# Reading a Mixed Surface: Proline, Grease and Charge on a YdhR Family Protein

Some protein surfaces offer a binder one broad greasy patch. This one offers several small ones, with charges in between. The target is a YdhR family protein from bacteria. Its binding site combines a proline-rich loop, a hydrophobic cluster, acidic and basic side chains, and stretches of backbone that can accept or donate hydrogen bonds. A binder has to bury nonpolar surface here without stranding a charge or a polar group.

The binder is an 88-residue helical miniprotein. Mutants are tried one after another, each built on the incumbent, the best design so far. Everything here is computed, not measured: the structures are predictions, and each verdict comes from a model's score of the interface, not from a binding assay.

Target sequence: MSAKILQINYKLNGPRVEYERENLRYAQPIADIPGLRWKVWIIKEAQSEAGGIYLFEVHATVKAFLDGPIIAEMKGDPTLSTKAFDVIAELTTITRGAV

Starting binder: SPITQEEIEELISLAKNLLLQDPEAKELYEKAEKYHAMGGGDTPVMRRSYAYQLAGITEKFIREKPEKVPPEVKERLEFLIQKLLESS

## Helix 3 beside the Pro34 loop

The first mutant puts tyrosine in place of Gly56, glutamate in place of Arg63 and leucine in place of Glu78. In the starting binder, Gly56 only grazes the target's Val58, Ala60 and Thr61. Arg63 lies near the target's Met1, and Glu78 has no lasting contact.

The predicted effect is positive, and this mutant becomes the incumbent. Tyr56 now lies against the target's Pro34, Gly35, Glu57, Val58 and Thr61, while neither of the other new residues makes a steady contact. A likely reason is that an aromatic ring fills space that glycine left empty, though the three mutations were tested together.

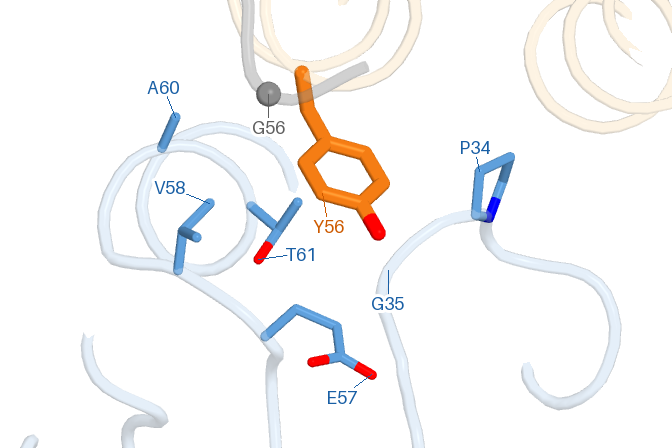
With the old side chain in gray, the new one in orange and the target in blue, tyrosine replaces Gly56 near the target's Pro34, Gly35, Glu57, Val58, Ala60 and Thr61. Each close-up shows one of several predicted models, with close polar atoms joined by dashes; the description keeps to bonds found in a majority of the models.

## Lys31, Ser49 and the Ala64 backbone

The next mutant carries tyrosine in place of Lys31, valine in place of His36 and leucine in place of Ser49. Lys31 rests on the target's Asp32 and Pro34, and His36 lightly touches Ala64 and Pro69. Ser49 uses its side chain to hydrogen-bond the target's Ala64 backbone, and it also sits against Ala64 and Asp67.

The modelled interface deteriorates badly, so the incumbent stays. The prediction no longer settles on a reliable binding arrangement, which leaves no new contacts to interpret. One plausible factor is that leucine cannot make serine's hydrogen bond.

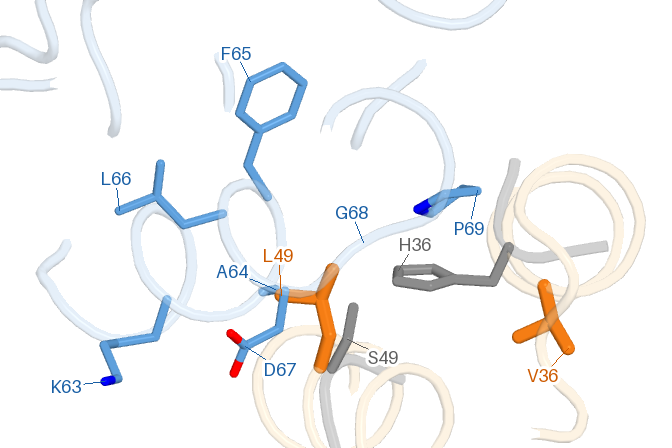
Leucine replaces Ser49 and valine replaces His36, laid onto the earlier design's pose near the target's Ala64, Asp67 and Pro69.

Another mutant has glutamine in place of Arg48, alanine in place of Ser49 and arginine in place of Gln53. Arg48 forms a salt bridge with the target's Asp67. Gln53 hydrogen-bonds the Pro34 backbone through its side chain and packs against Pro34 and Ala64.

This combination is predicted to diminish binding, and the incumbent is kept. Gln48 finds no steady partner. Ala49 keeps its packing but not its hydrogen bond, and Arg53 now hydrogen-bonds the Ala64 backbone instead. Losing two polar interactions, at 48 and 49, probably outweighs that gain.

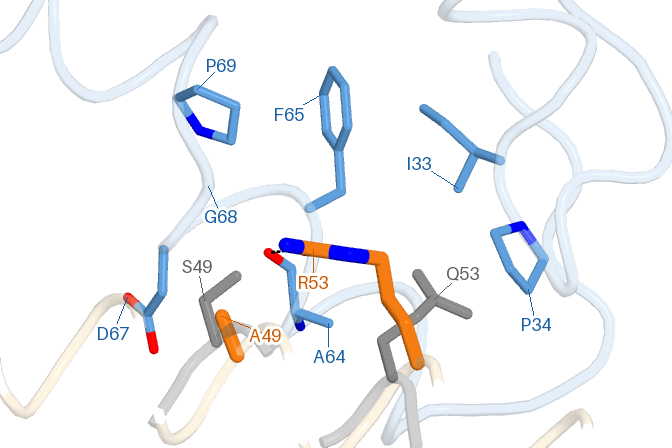
Arginine replaces Gln53 and alanine replaces Ser49 near the target's Pro34, Ala64 and Asp67.

Positions 31 and 49 change again in a mutant with phenylalanine in place of Lys31, glutamate in place of Ser49 and alanine in place of Glu63. The first two sites have the contacts already described, and Glu63 has no steady one.

The predicted effect is strongly negative, and the incumbent remains. Once more the model gives no dependable pose. Glutamate at 49 would bring a negative charge towards the target's Asp67, which may contribute.

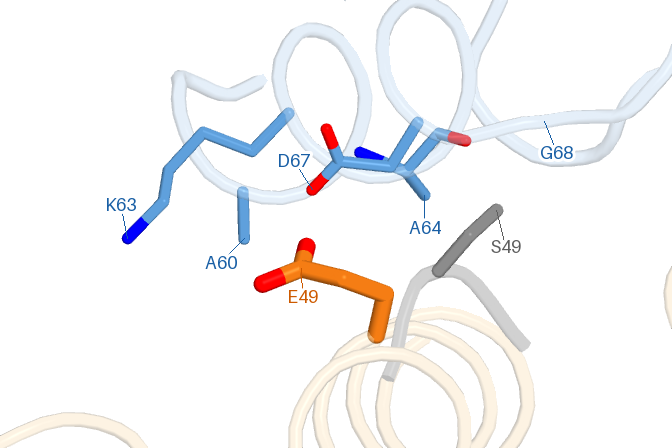
Glutamate replaces Ser49 near the target's Ala64 and Asp67.

## Along helix 3, from Asp67 to Pro34

Here isoleucine takes the place of Val45 and phenylalanine the place of Tyr50. Val45 packs against the target's Asp67, while Tyr50 has no steady target contact.

The modelled interface improves, and this mutant is the new incumbent. Ile45 still packs on Asp67 and Phe50 still touches nothing steadily, so the contact pattern doesn't explain the gain. Isoleucine's slightly larger nonpolar side chain may help, but the pair was not separated.

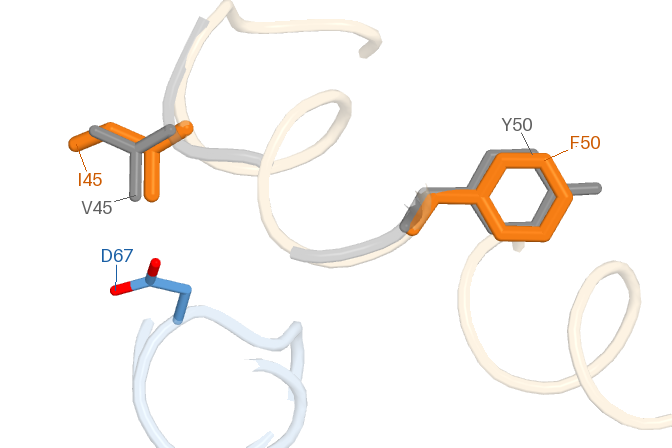
Isoleucine replaces Val45 and phenylalanine replaces Tyr50 near the target's Asp67.

The following mutant combines aspartate in place of Leu28, tyrosine in place of Ala32 and phenylalanine in place of Tyr56. Leu28 and Ala32 both pack on the target's Pro34, and Tyr56 holds the five contacts it gained earlier.

It is predicted to diminish binding by a large margin, so the incumbent stands. Asp28 loses Pro34, whereas Tyr32 still reaches it and Phe56 keeps every one of tyrosine's contacts. The likeliest problem is a charged group where a greasy one had met proline.

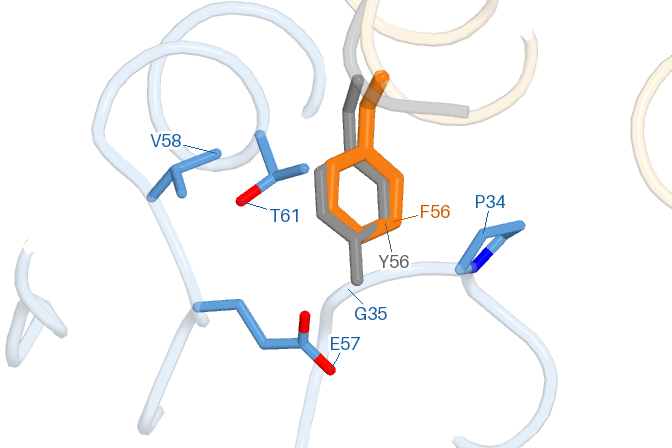
Phenylalanine replaces Tyr56 near the target's Pro34, Gly35, Glu57, Val58 and Thr61.

Next come alanine in place of Gln53, leucine in place of Phe61 and glutamate in place of Leu78, the last restoring the starting residue. Gln53 has its hydrogen bond to the target's Pro34 backbone and its packing on Pro34 and Ala64. The other two sites make no steady contact.

The predicted effect is positive, and this mutant is carried forward. Yet Ala53 only brushes Ala64, and Leu61 and Glu78 stay clear of the target. The contacts don't account for the improvement; they show only that glutamine's hydrogen bond is not essential in this setting.

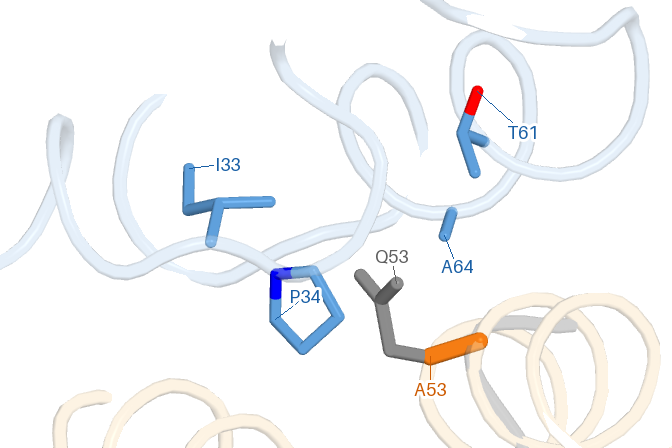
Alanine replaces Gln53 near the target's Pro34 and Ala64.

## Tyr35 and the hydrophobic cluster

This mutant has valine in place of Lys31, valine in place of Tyr35 and asparagine in place of Arg48. In the incumbent, Lys31 packs on the target's Pro34, Tyr35 covers Pro29, Ile33, Phe65, Pro69 and Ile70, and Arg48 pairs with Asp67.

The modelled interface deteriorates sharply, and the incumbent is unchanged. Val35 makes only glancing contacts, Val31 moves to Asp32, and Asn48 has no steady partner. Valine is probably too small to cover what tyrosine did, and the lost salt bridge may add to the damage.

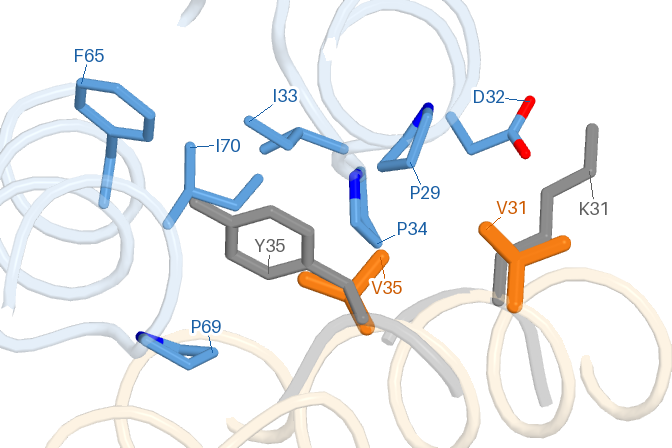
Valine replaces both Tyr35 and Lys31 near the target's Pro29, Asp32, Ile33, Pro34, Phe65, Pro69 and Ile70.

A larger aliphatic residue follows: leucine in place of Tyr35, with phenylalanine in place of Gly39 and lysine in place of Ser49. Gly39 barely meets the target's Pro69, and Ser49 still hydrogen-bonds the Ala64 backbone.

Binding is predicted to suffer heavily, and the incumbent holds. No trustworthy pose emerges. Leucine is greasy but lacks tyrosine's aromatic ring, which may matter against this cluster, though the other two mutations could be equally to blame.

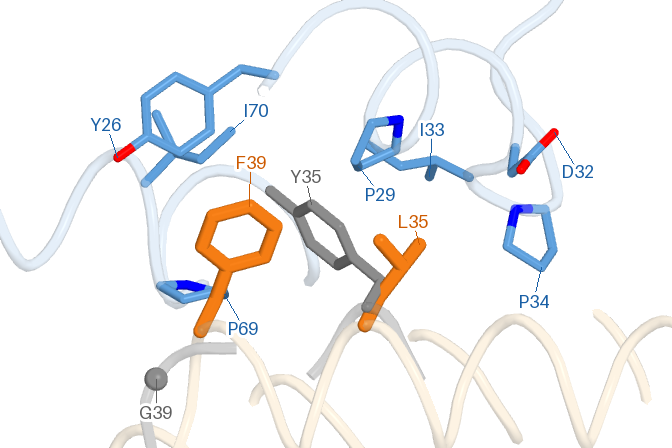
Leucine replaces Tyr35 and phenylalanine replaces Gly39, laid onto the earlier design's pose near the target's Pro29, Ile33, Pro69 and Ile70.

Now arginine stands in place of both Lys31 and Tyr35, and tryptophan in place of Tyr52. Tyr52 packs on the target's Lys63 and Ala64.

The predicted effect is strongly negative, so nothing is carried forward. The binding arrangement is again uncertain. A positive charge at 35 is a poor match for a mostly nonpolar cluster, which is a reasonable suspicion rather than an isolated cause.

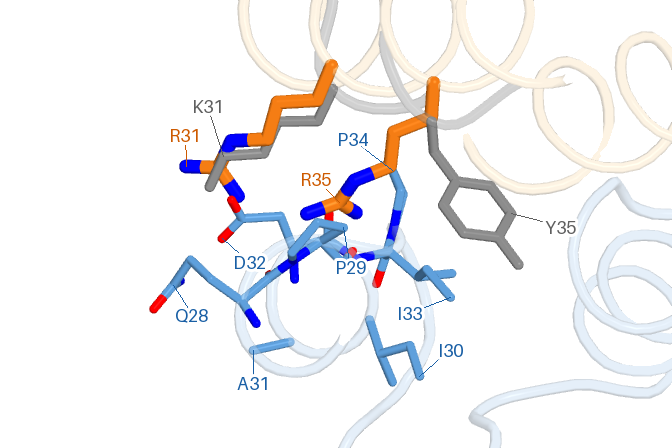
Arginine replaces both Tyr35 and Lys31, laid onto the earlier design's pose near the target's Pro29, Asp32, Ile33 and Pro34.

## Tyr52 beside Lys63, and its neighbors

Serine in place of Ala32, arginine in place of Tyr52 and valine in place of Ile57 make up the next mutant. Ala32 and Ile57 both pack on the target's Pro34.

The modelled interface deteriorates by a wide margin, and the incumbent stays. Ser32 and Val57 still reach Pro34. Arg52 forms a salt bridge with Asp67 but also places its positive charge close to the target's Lys63, and that repulsion may offset the new attraction.

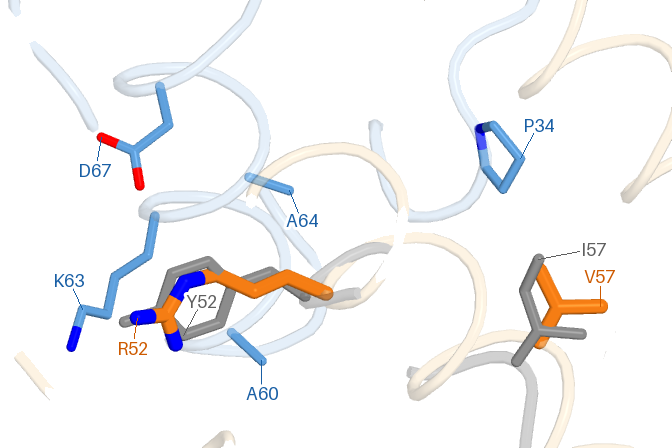
Arginine replaces Tyr52 and valine replaces Ile57 near the target's Pro34, Lys63, Ala64 and Asp67.

Two mutations come next: isoleucine in place of Leu28, which packs on the target's Pro34, and lysine in place of Tyr56, with its broad contacts from Pro34 to Thr61.

This pair is predicted to diminish binding greatly, and the incumbent remains. The model has no firm pose to offer. Lysine has no aromatic ring to replace tyrosine's packing, a likely weakness even with the target's acidic Glu57 nearby.

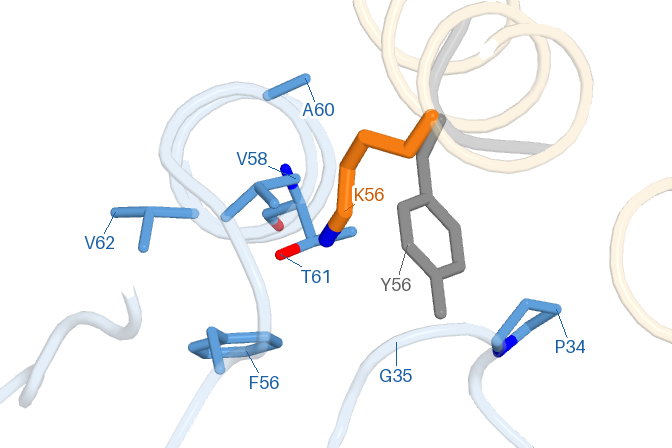
Lysine replaces Tyr56, laid onto the earlier design's pose near the target's Pro34, Gly35, Val58 and Thr61.

Another mutant brings glutamine in place of Met38, glutamate in place of Arg48 and phenylalanine in place of Tyr52. Met38 packs on the target's Tyr26, Pro29 and Pro69, while Arg48 keeps its salt bridge with Asp67.

The predicted effect is negative, and large; the incumbent is retained. Gln38 keeps only Pro69, and Glu48 sits close to Asp67. Phe52 preserves tyrosine's contacts and adds Ala60. The most obvious fault is therefore two negative charges facing each other where a salt bridge used to be.

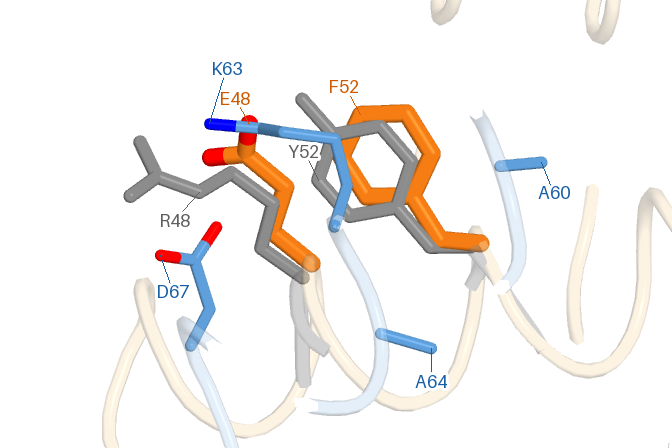
Phenylalanine replaces Tyr52 and glutamate replaces Arg48 near the target's Ala60, Lys63, Ala64 and Asp67.

Back at the Pro34 loop, glutamine replaces Leu28, phenylalanine replaces Tyr56 and leucine replaces Ile57. All three original residues pack on the target's Pro34.

The modelled interface deteriorates, though less severely than in many other mutants, and the incumbent stands. Phe56 and Leu57 keep their contacts, Gln28 barely meets Pro34, and Lys31 loses it. A polar side chain at 28 is probably a weaker partner for proline than leucine.

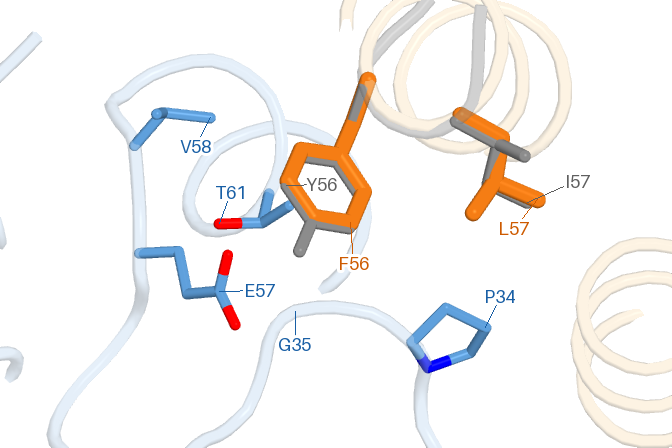
Phenylalanine replaces Tyr56 and leucine replaces Ile57 near the target's Pro34, Gly35, Glu57, Val58 and Thr61.

A subtler charge swap puts lysine in place of Arg48, alongside isoleucine in place of Tyr52.

Binding is predicted to fall far below the incumbent's, which is kept. Lys48 has the right charge but makes no steady contact with the target's Asp67. Ile52 packs on Ala60 and Ala64 but gives up Lys63. Losing the salt bridge and the aromatic ring together may explain the result.

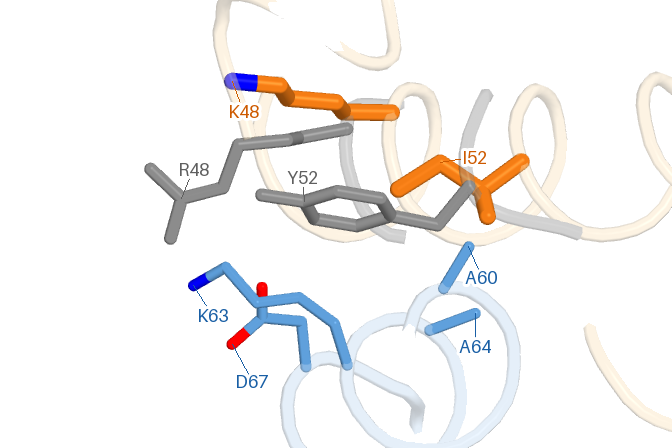
Isoleucine replaces Tyr52 and lysine replaces Arg48 near the target's Ala60, Lys63, Ala64 and Asp67.

The same helix then carries serine in place of Tyr52, with glutamate in place of Leu85 on helix 4. Leu85 packs on the target's Ala60.

The predicted effect is strongly negative, and the incumbent does not change. Ser52 retains only Ala64, and Glu85 loses Ala60. Both mutations exchange nonpolar surface for something smaller or charged, a probable cost at these contacts.

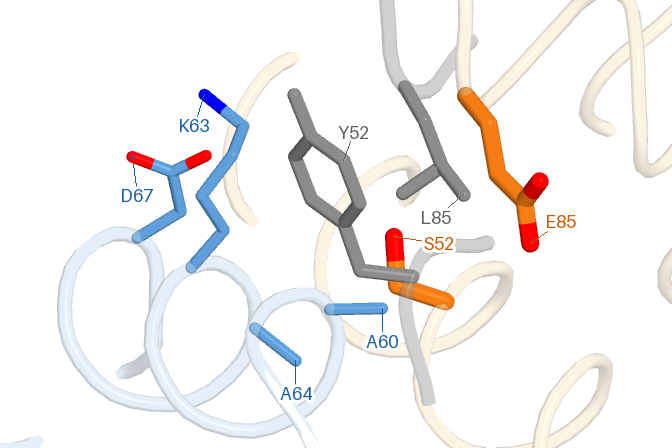
Serine replaces Tyr52 and glutamate replaces Leu85 near the target's Ala60, Lys63, Ala64 and Asp67.

## Leu85, Met46 and His36 at the flanks

Phenylalanine replaces both Leu28 and Leu85 in the next mutant. The two leucines pack on the target's Pro34 and Ala60, respectively.

The modelled interface deteriorates markedly, leaving the incumbent in place. Both phenylalanines keep those contacts, but Lys31 loses Pro34 and Met46 loses Gly68. The extra bulk may disturb the neighbors, although the contacts alone don't settle it.

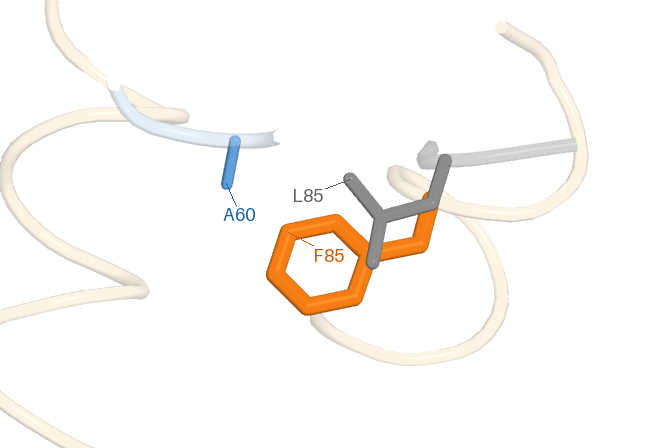
Phenylalanine replaces Leu85 near the target's Ala60.

Methionine in place of Ile45, phenylalanine in place of Met46 and phenylalanine in place of Glu63 follow. Ile45 packs on the target's Asp67, Met46 on Gly68 and Pro69, and Glu63 barely reaches Met1.

This mutant is predicted to diminish binding strongly, and the incumbent stays. Met45 still packs on Asp67, and Phe46 even adds Ala72. However, the unmutated Arg48 loses its salt bridge with Asp67, a plausible cost of crowding nearby.

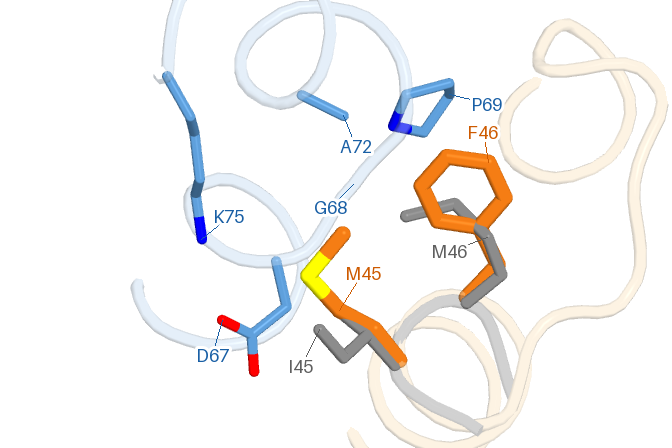
Phenylalanine replaces Met46 and methionine replaces Ile45 near the target's Asp67, Gly68, Pro69 and Ala72.

One more mutant has phenylalanine in place of His36, arginine in place of Glu63 and alanine in place of Lys74. His36 only skims the target's Ala64 and Pro69, Glu63 is near Met1, and Lys74 has no steady contact.

The predicted effect is negative by a large margin. Phe36 packs on Ala64, Gly68 and Pro69, but Leu28 and Lys31 both lose Pro34, and Ile45 loses Asp67. The larger ring's local gain may come at its neighbors' expense.

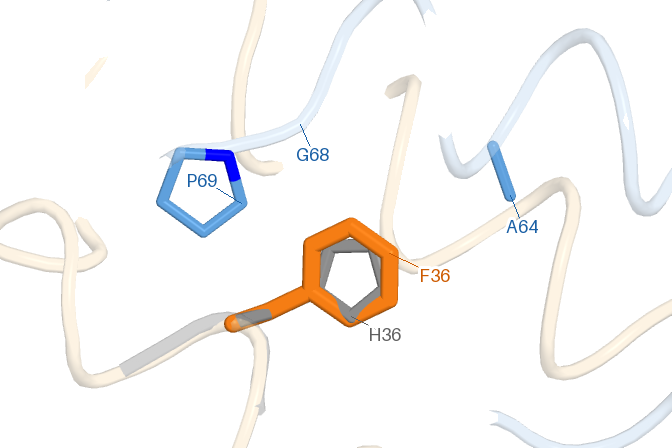
Phenylalanine replaces His36 near the target's Ala64, Gly68 and Pro69.

The overall best is therefore the mutant that introduced Ala53, Leu61 and Glu78, on top of Tyr56, Glu63, Ile45 and Phe50. Its interface is predicted with confidence and to be far better than the starting design's.

Best binder: SPITQEEIEELISLAKNLLLQDPEAKELYEKAEKYHAMGGGDTPIMRRSFAYALAYITEKLIEEKPEKVPPEVKERLEFLIQKLLESS

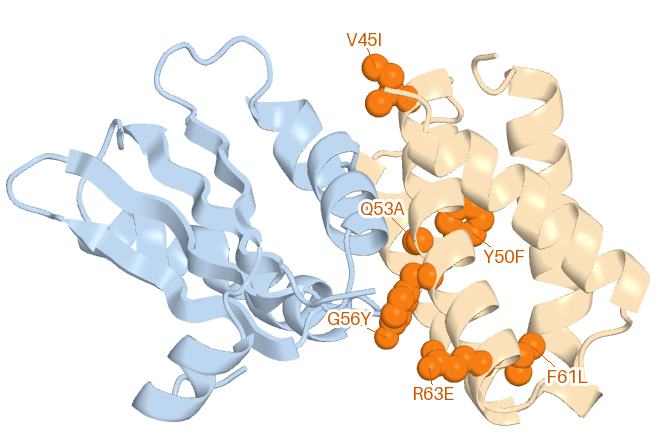
The whole complex shows the target in pale blue and the binder in pale orange, with the side chains that differ from the start as orange spheres.

## What this target wants from a binder

The predictions favor an aromatic residue at the heart of the hydrophobic cluster. Tyr35 spans the target's Pro29, Ile33, Phe65, Pro69 and Ile70, and mutants with valine, leucine or arginine there all fall well short. Met38 supports it with flexible nonpolar packing.

Around the target's Pro34, they favor leucine at 28 and an aromatic ring at 56. Phenylalanine at 56 keeps tyrosine's contacts, but it was tried only alongside changes at 28, so the value of the hydroxyl is unresolved. Positions 32 and 57 tolerate several side chains as far as contact with Pro34 goes.

Near the target's Asp67, arginine at 48 is the favored partner; glutamine, asparagine, lysine and glutamate all lose the salt bridge. Serine at 49 suits the Ala64 backbone, being small and able to hydrogen-bond. Tyrosine at 52 is the safest choice beside Lys63, and leucine at 85 suits Ala60.

The predictions advise against placing acids near Asp67, charges in nonpolar contacts, or extra bulk at 36 and 46 simply to gain contacts. These lessons remain provisional, because every mutant combined at least two mutations and none isolates a single residue's effect.